The target is a bacterial thioesterase domain-containing protein: MAPGTLIENLGIEIVEIRDDALVGRMPVDHRSVQPAGVLHGGASVALAETLASWAGYLAVDRERFHVVGMEINANHLRPISSGWVIGTVTAINVGRRVHVWEIRIADEAGRLVCVSRCTLAVIEQRSTYATPDARA

Our starting binder is a nanobody, numbered sequentially along its chain: EVQLVESGGGLVQPGGSLTLSCAASGFTLSDYAMAWYRQAPGKKRELVAFIFINDFTNYMDSVKGRFTISRDNAKNSVYLQMNSLRAEDTAVYYCAAISVGGFRRSWGQGTLVTVSS

The predicted pose of the binder on its target:
């Protein structure tokens, strides 16, 4: 768990890592619903951004690069008021400077709740001195 | 030349506990997301627990509250504490480092956990 974060507050979990996808889920409960009792569209976007950021983190050489969100868009296709949503992130393009990720969020029956695209910038890390083994 | 060596498996009664260890060499473990997977006979290898470099952790539903993943960066090792073991936890457990570029995983040899009365 990552205490004191939005990920923890929303109950976001990784459930599967595939060669070409990362799968996560988020509960639909008092933490993520809007005043009418259905999943807040912004919570779906938080799940989507989280999955894209994790995918980008896994896709870069973390000693040299990190990723930051530039843009996210979403279409909210179905309301849901309980249970879990399951998000699957896959690559549209994993470039040297820019990643574009697609996130499909579905209910437990596989019905599409939200579809999203997230653009990440690939940023070079500041130089740091090497570890002791690298100095040798 | 990433190398991962699991240990700590064995035979245990239902309700018992085991601690699995995974020693890493050829890389700095703190720079990698690390995971434990398991594979029961005739089944696909499945994710059991996951830890990011910033200590975010994630567990499959059937092990939540019973298993704990942790890392010790000074010993370049990751652990899986398994409590309240059940027959369904019987499997070969694999440590994995999630490699850079795609979601490829570097695997250890595995360690057998048998839960049997």
């Amino acid at each position: 768990m990552a205490p004191g974060t939005l990920i923890e507050n929303l109950g976001i979990e990784i459930v599967e890592i595939r060669d070409d996808a990362l799968v996560g889920r988020m509960p639909v409960d008092h933490r993520s619903v809007q005043p009418a009792g259905v999943l807040h569209g912004g919570a779906s976007v938080a799940l989507a951004e989280t999955l894209a950021s994790w995918a980008g983190y896994l896709a870069v050489d973390r000693e040299r690069f990190h990723v930051v969100g530039m843009e996210i868009n979403a279409n909210h296709l179905r309301p849901i008021s309980s249970g879990w949503v399951i998000g699957t992130v896959t690559a549209i393009n994993v470039g040297r400077r820019v990643h574009v990720w697609e996130i499909r969020i579905a209910d437990e029956a596989g019905r599409l709740v939200c579809v999203s695209r997230c653009t990440l910038a690939v940023i070079e890390q500041r130089s740091t001195y090497a570890t002791p083994d690298a100095r040798a | 030349e990433v190398q991962l060596v699991e240990s700590g498996g064995g035979l245990v009664q239902p309700g018992g506990s085991l601690t699995l260890s995974c020693a890493a060499s050829g890389f700095t473990l703190s720079d990698y997301a690390m995971a434990w997977y398991r594979q029961a006979p005739g089944k696909k290898r499945e994710l059991v627990a996951f830890i990011f470099i910033n200590d975010f952790t994630n567990y499959m539903d059937s092990v939540k509250g019973r298993f704990t993943i942790s890392r010790d960066n000074a010993k370049n090792s990751v652990y899986l504490q398994m409590n309240s073991l059940r027959a369904e936890d019987t499997a070969v457990y694999y440590c994995a480092a999630i490699s850079v570029g795609g979601f490829r995983r570097s695997w250890g040899q595995g360690t057998l956990v048998t839960v049997s009365s």

All the structures and binding changes here are computer predictions, not laboratory measurements.

We begin with G101I in the binder's CDR3, where the glycine makes a backbone-to-backbone hydrogen bond with target L58. The substitution is predicted to be harmless, but brings no gain, so the starting design remains our parent, the best design so far. Isoleucine only grazes L58, and the contacts don't explain why losing the bond is tolerated.

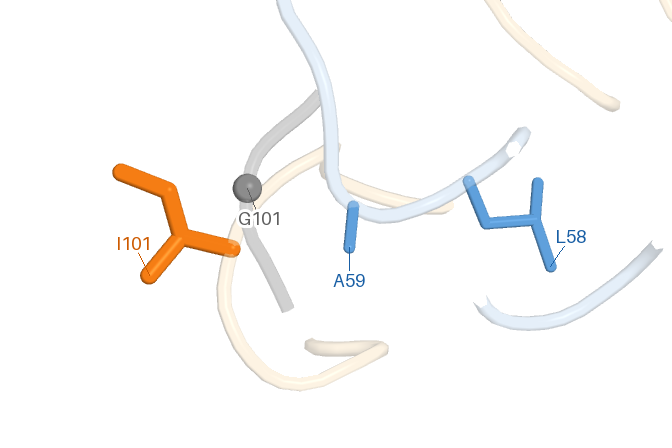
G101I beside target L58 and A59, with the old side chain gray, the new one orange and target residues blue. Only one of the repeated predictions is pictured each time, with dashes for its possible hydrogen bonds; the text counts only contacts that most of the models share.

Now take I53Q in CDR2, where isoleucine rests against target Y57. This is predicted to be helpful, and the variant becomes the parent. Glutamine keeps Y57 and also reaches target R62, while binder F52 picks up target L58 and binder V100 leaves target V60. A longer, polar side chain may suit a spot between an aromatic ring and a charged group.

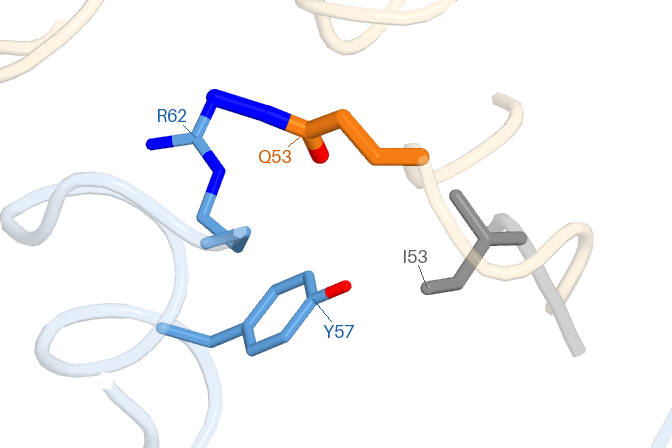
I53Q with target Y57 and R62.

The next variant pairs F52Y with Y59W in CDR2. F52 lies against target I14, W54, Y57 and L58, while Y59 just brushes target E13. Together they are predicted to be harmful, and the parent stays. The variant cannot be placed reliably. A hydroxyl may be unwelcome in that hydrophobic patch, but the bulky tryptophan could also be responsible.

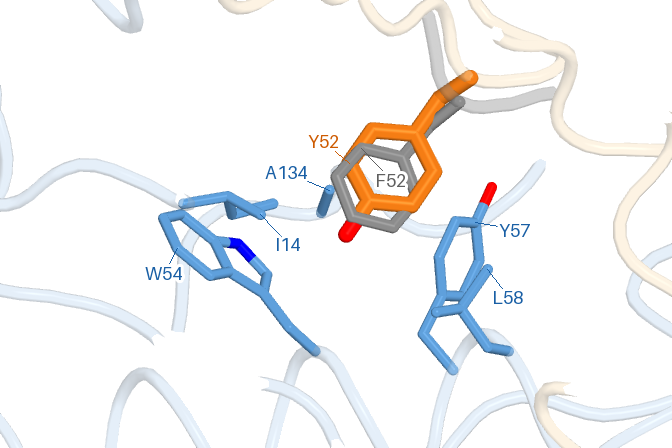
F52Y among target I14, W54, Y57 and L58.

Back in CDR3, consider G102S with R105N. G102 skims target L58 and A59. R105 contacts target I17, hydrogen-bonds to its backbone and forms a salt bridge with target D19. The pair is predicted to be very harmful and is dropped. No dependable pose emerges. Asparagine lacks arginine's charge and reach, and serine might restrict the loop, so either could contribute.

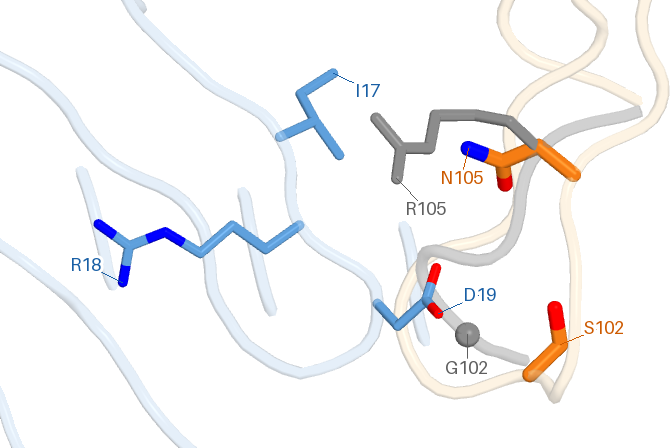
R105N and G102S laid onto the parent's pose, near target I17, R18 and D19.

G101I returns, now on the parent carrying Q53, where the glycine still bonds to the backbone of target L58. Here it is predicted to be harmful, so glycine stays. Isoleucine finds no lasting contact, and binder F52 loses target Y57, although binder V100 gains target A59. The cost of a branched residue here seems to depend on the rest of the binder.

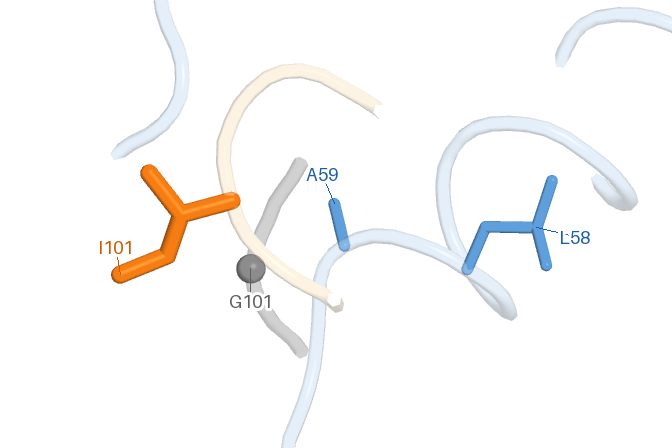
G101I in the Q53 background, with target L58 and A59.

What about F50M with F103V? F50, in CDR2, touches target I14, I17 and L58. F103, in CDR3, nestles among target D19, D20, A21, A55, L58 and W101. This variant is predicted to be severely harmful, and we keep the parent. Its position on the target is uncertain. Removing both rings probably strips away hydrophobic packing, though we cannot divide the blame.

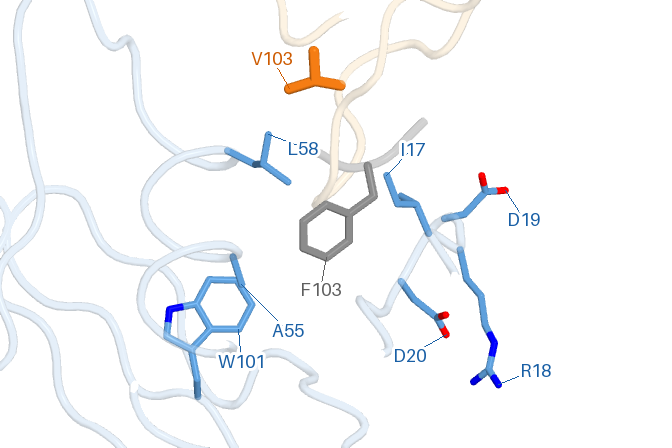
F103V laid onto the parent's pose, with target residues including D19, A55, L58 and W101.

Next come D31N in CDR1 and N58F in CDR2. D31 has a backbone hydrogen bond with target R62 and sits near the similarly charged target E63. N58 touches target E13 and I14, bonding to the latter's backbone. The combination is predicted to be helpful, and both substitutions carry forward. F58 gives up that bond but keeps both neighbours and adds target W54. N31 only brushes R62 and E63, and binder G101 loses its bond to target L58. Aromatic packing, relief of charge repulsion or both could explain the gain.

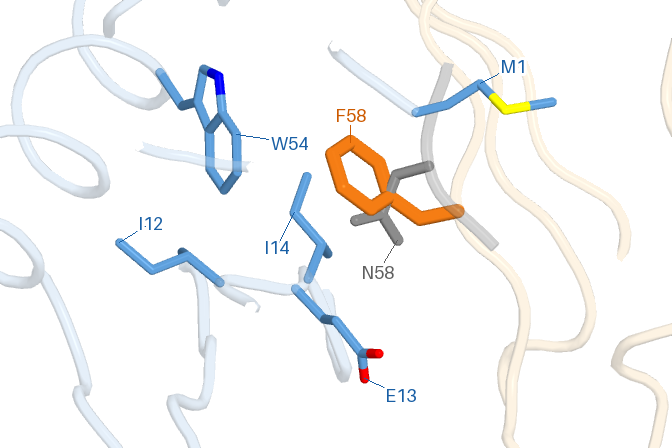
N58F with target E13, I14 and W54.

On this parent we try Y32R and R105H. Y32, in CDR1, has no consistent partner, while R105 engages target I17, R18 and D19. The result is predicted to be harmful, so neither is kept. R32 finds no partner either, and H105 retains only packing against I17, though binder N31 gains target E63. The missing salt bridge and hydrogen bond are a plausible cause, but Y32R may play a part.

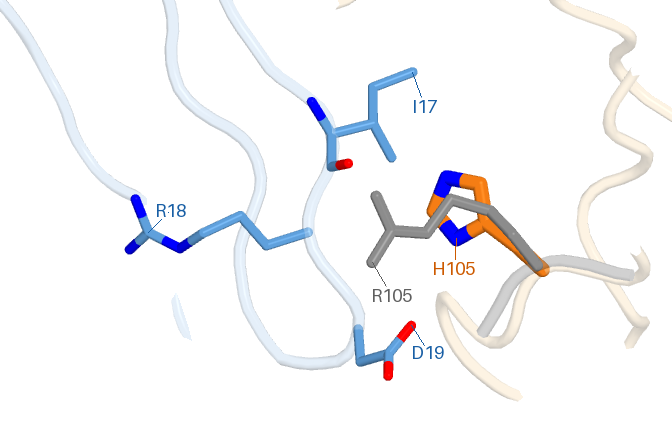
R105H beside target I17, R18 and D19.

Now F52V alone replaces the ring that lies against target I14, W54, Y57 and L58. It is predicted to be very harmful, and the parent stands. Valine holds only Y57. Binder F50 also loses target L58 and binder Q53 loses target Y57, while binder I98 gains target I17. Valine is probably too short to span this hydrophobic patch, and its neighbours appear to loosen as a result.

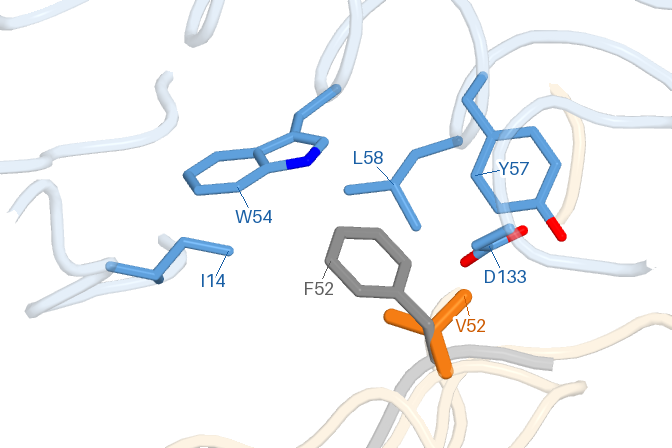
F52V among target I14, W54, Y57 and L58.

Staying in CDR2, we combine F56G with the reversion F58N. F56 touches target A2, and F58 covers target E13, I14 and W54. This pairing is predicted to be harmful and is set aside. Glycine makes no stable contact, and asparagine recovers its bond to the I14 backbone but loses W54. That bond apparently cannot make up for both rings.

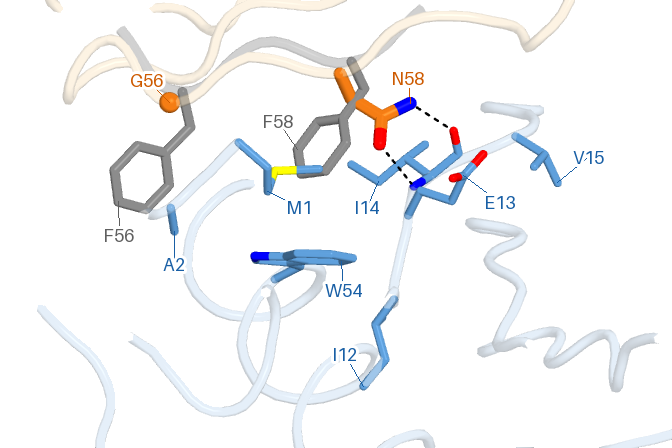
F58N and F56G with target residues including A2, E13, I14 and W54.

In CDR3, F103M comes with R104Y. F103 is surrounded by target D19, D20, A21, L22, A55, L58 and W101, whereas R104 only skims target D19. These substitutions are predicted to be highly harmful, and the parent is unchanged. Methionine scarcely reaches D19, and tyrosine has no steady partner. Binder Q53 also loses target Y57, and binder V100 loses target V60 and D61. This suggests that F103 anchors the loop, although its substitution is not tested alone.

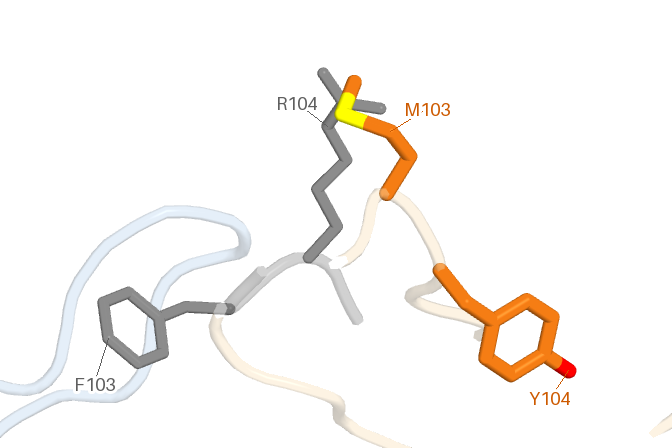
F103M and R104Y, with the parent binder laid onto the variant's pose.

Then there is F58W, which enlarges the ring sitting on target E13, I14 and W54. This single change is predicted to be very harmful, so phenylalanine remains. Tryptophan touches I14 and hydrogen-bonds to its backbone but loses E13 and W54, while binder I98 gains target L58. Being aromatic seems insufficient here, since the larger ring may not fit against W54.

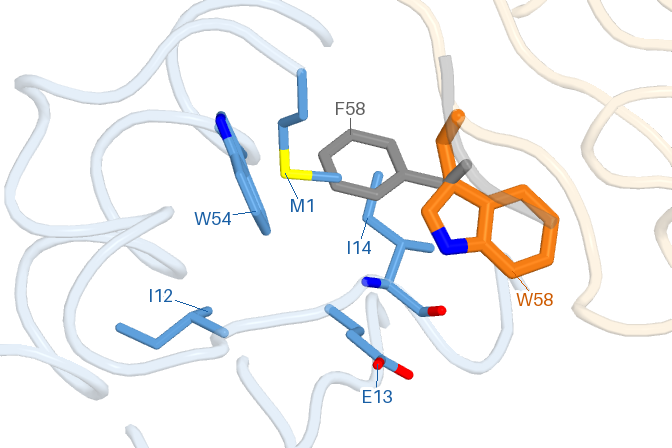
F58W with target E13, I14 and W54.

Another variant joins F58N, at that same site, to R105S, which replaces the arginine contacting target I17, R18 and D19. It is predicted to be strongly harmful and is discarded. N58 keeps only I14, with a bond to its backbone, and serine makes no persistent contact. Binder V100 loses target V60 and binder G101 loses a backbone bond to target A59, though binder F56 gains W54. Weakening CDR2 and CDR3 at once may account for the size of the loss.

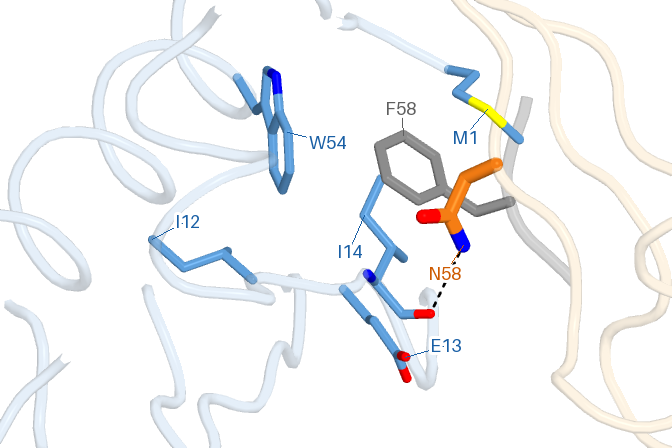
F58N with target E13, I14 and W54.

We now see F52V together with F56R, replacing the ring on target I14, W54, Y57 and L58 and the ring on target A2. The two are predicted to be very harmful, and neither carries forward. There is no trustworthy pose to inspect. F52V was damaging enough alone to be a likely cause, so we learn little about the arginine.

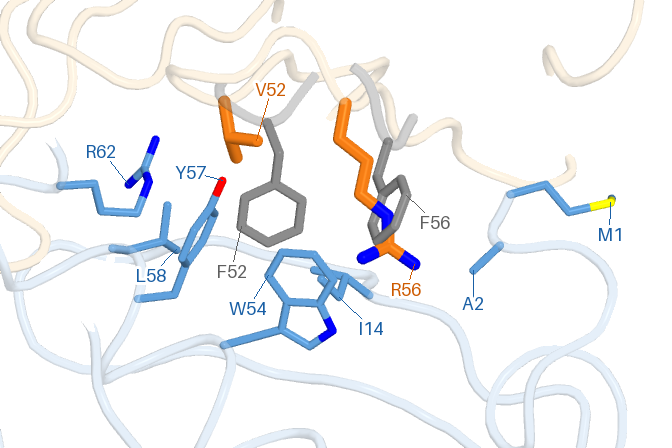
F52V and F56R with target residues including A2, I14, W54, Y57 and L58.

Consider D55G in CDR2 with S99A in CDR3. D55 has no regular contact with the target, and S99 lightly touches target L58. The pair is predicted to be helpful and gives us a new parent. Neither position changes its contacts, while binder R104 settles against target D19 and binder V100 leaves target D61. The contacts don't explain the gain, which might come from altered loop shape or flexibility.

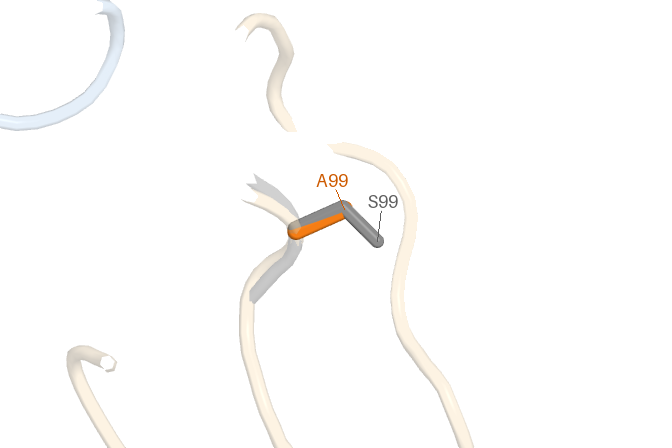
S99A, with no target residue close enough to be drawn.

This variant, carrying D31N, I53Q, D55G, N58F and S99A, is the best overall. It is predicted to bind far better than the start, with moderate confidence in the modelled interface.

Its sequence is: EVQLVESGGGLVQPGGSLTLSCAASGFTLSNYAMAWYRQAPGKKRELVAFIFQNGFTFYMDSVKGRFTISRDNAKNSVYLQMNSLRAEDTAVYYCAAIAVGGFRRSWGQGTLVTVSS

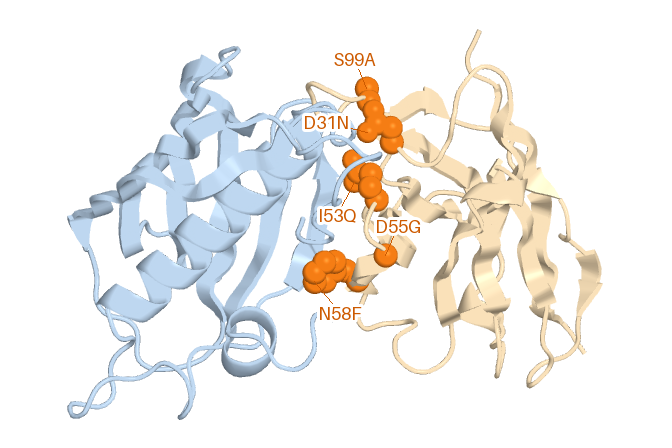
The whole final complex, with the target pale blue, the binder pale orange and side chains that differ from the start as orange spheres.

So what does this target want? The predictions favor a core of binder phenylalanines: F52 across target I14, W54, Y57 and L58, F50 beside it, F58 reaching target W54, and F103 against target A55, L58 and W101. The evidence is most direct for F52 and F58, each of which is changed alone. Around that core, they favor long polar side chains, with binder R105 pairing with target D19 and binder Q53 beside target Y57. They also favor binder N31 near the acidic target E63, and the small binder residues G55 and A99, though each arrives as half of a pair.

The predictions argue against shrinking the central rings, enlarging binder position 58 to tryptophan, or shortening R105, and glycine looks the safer choice at binder position 101.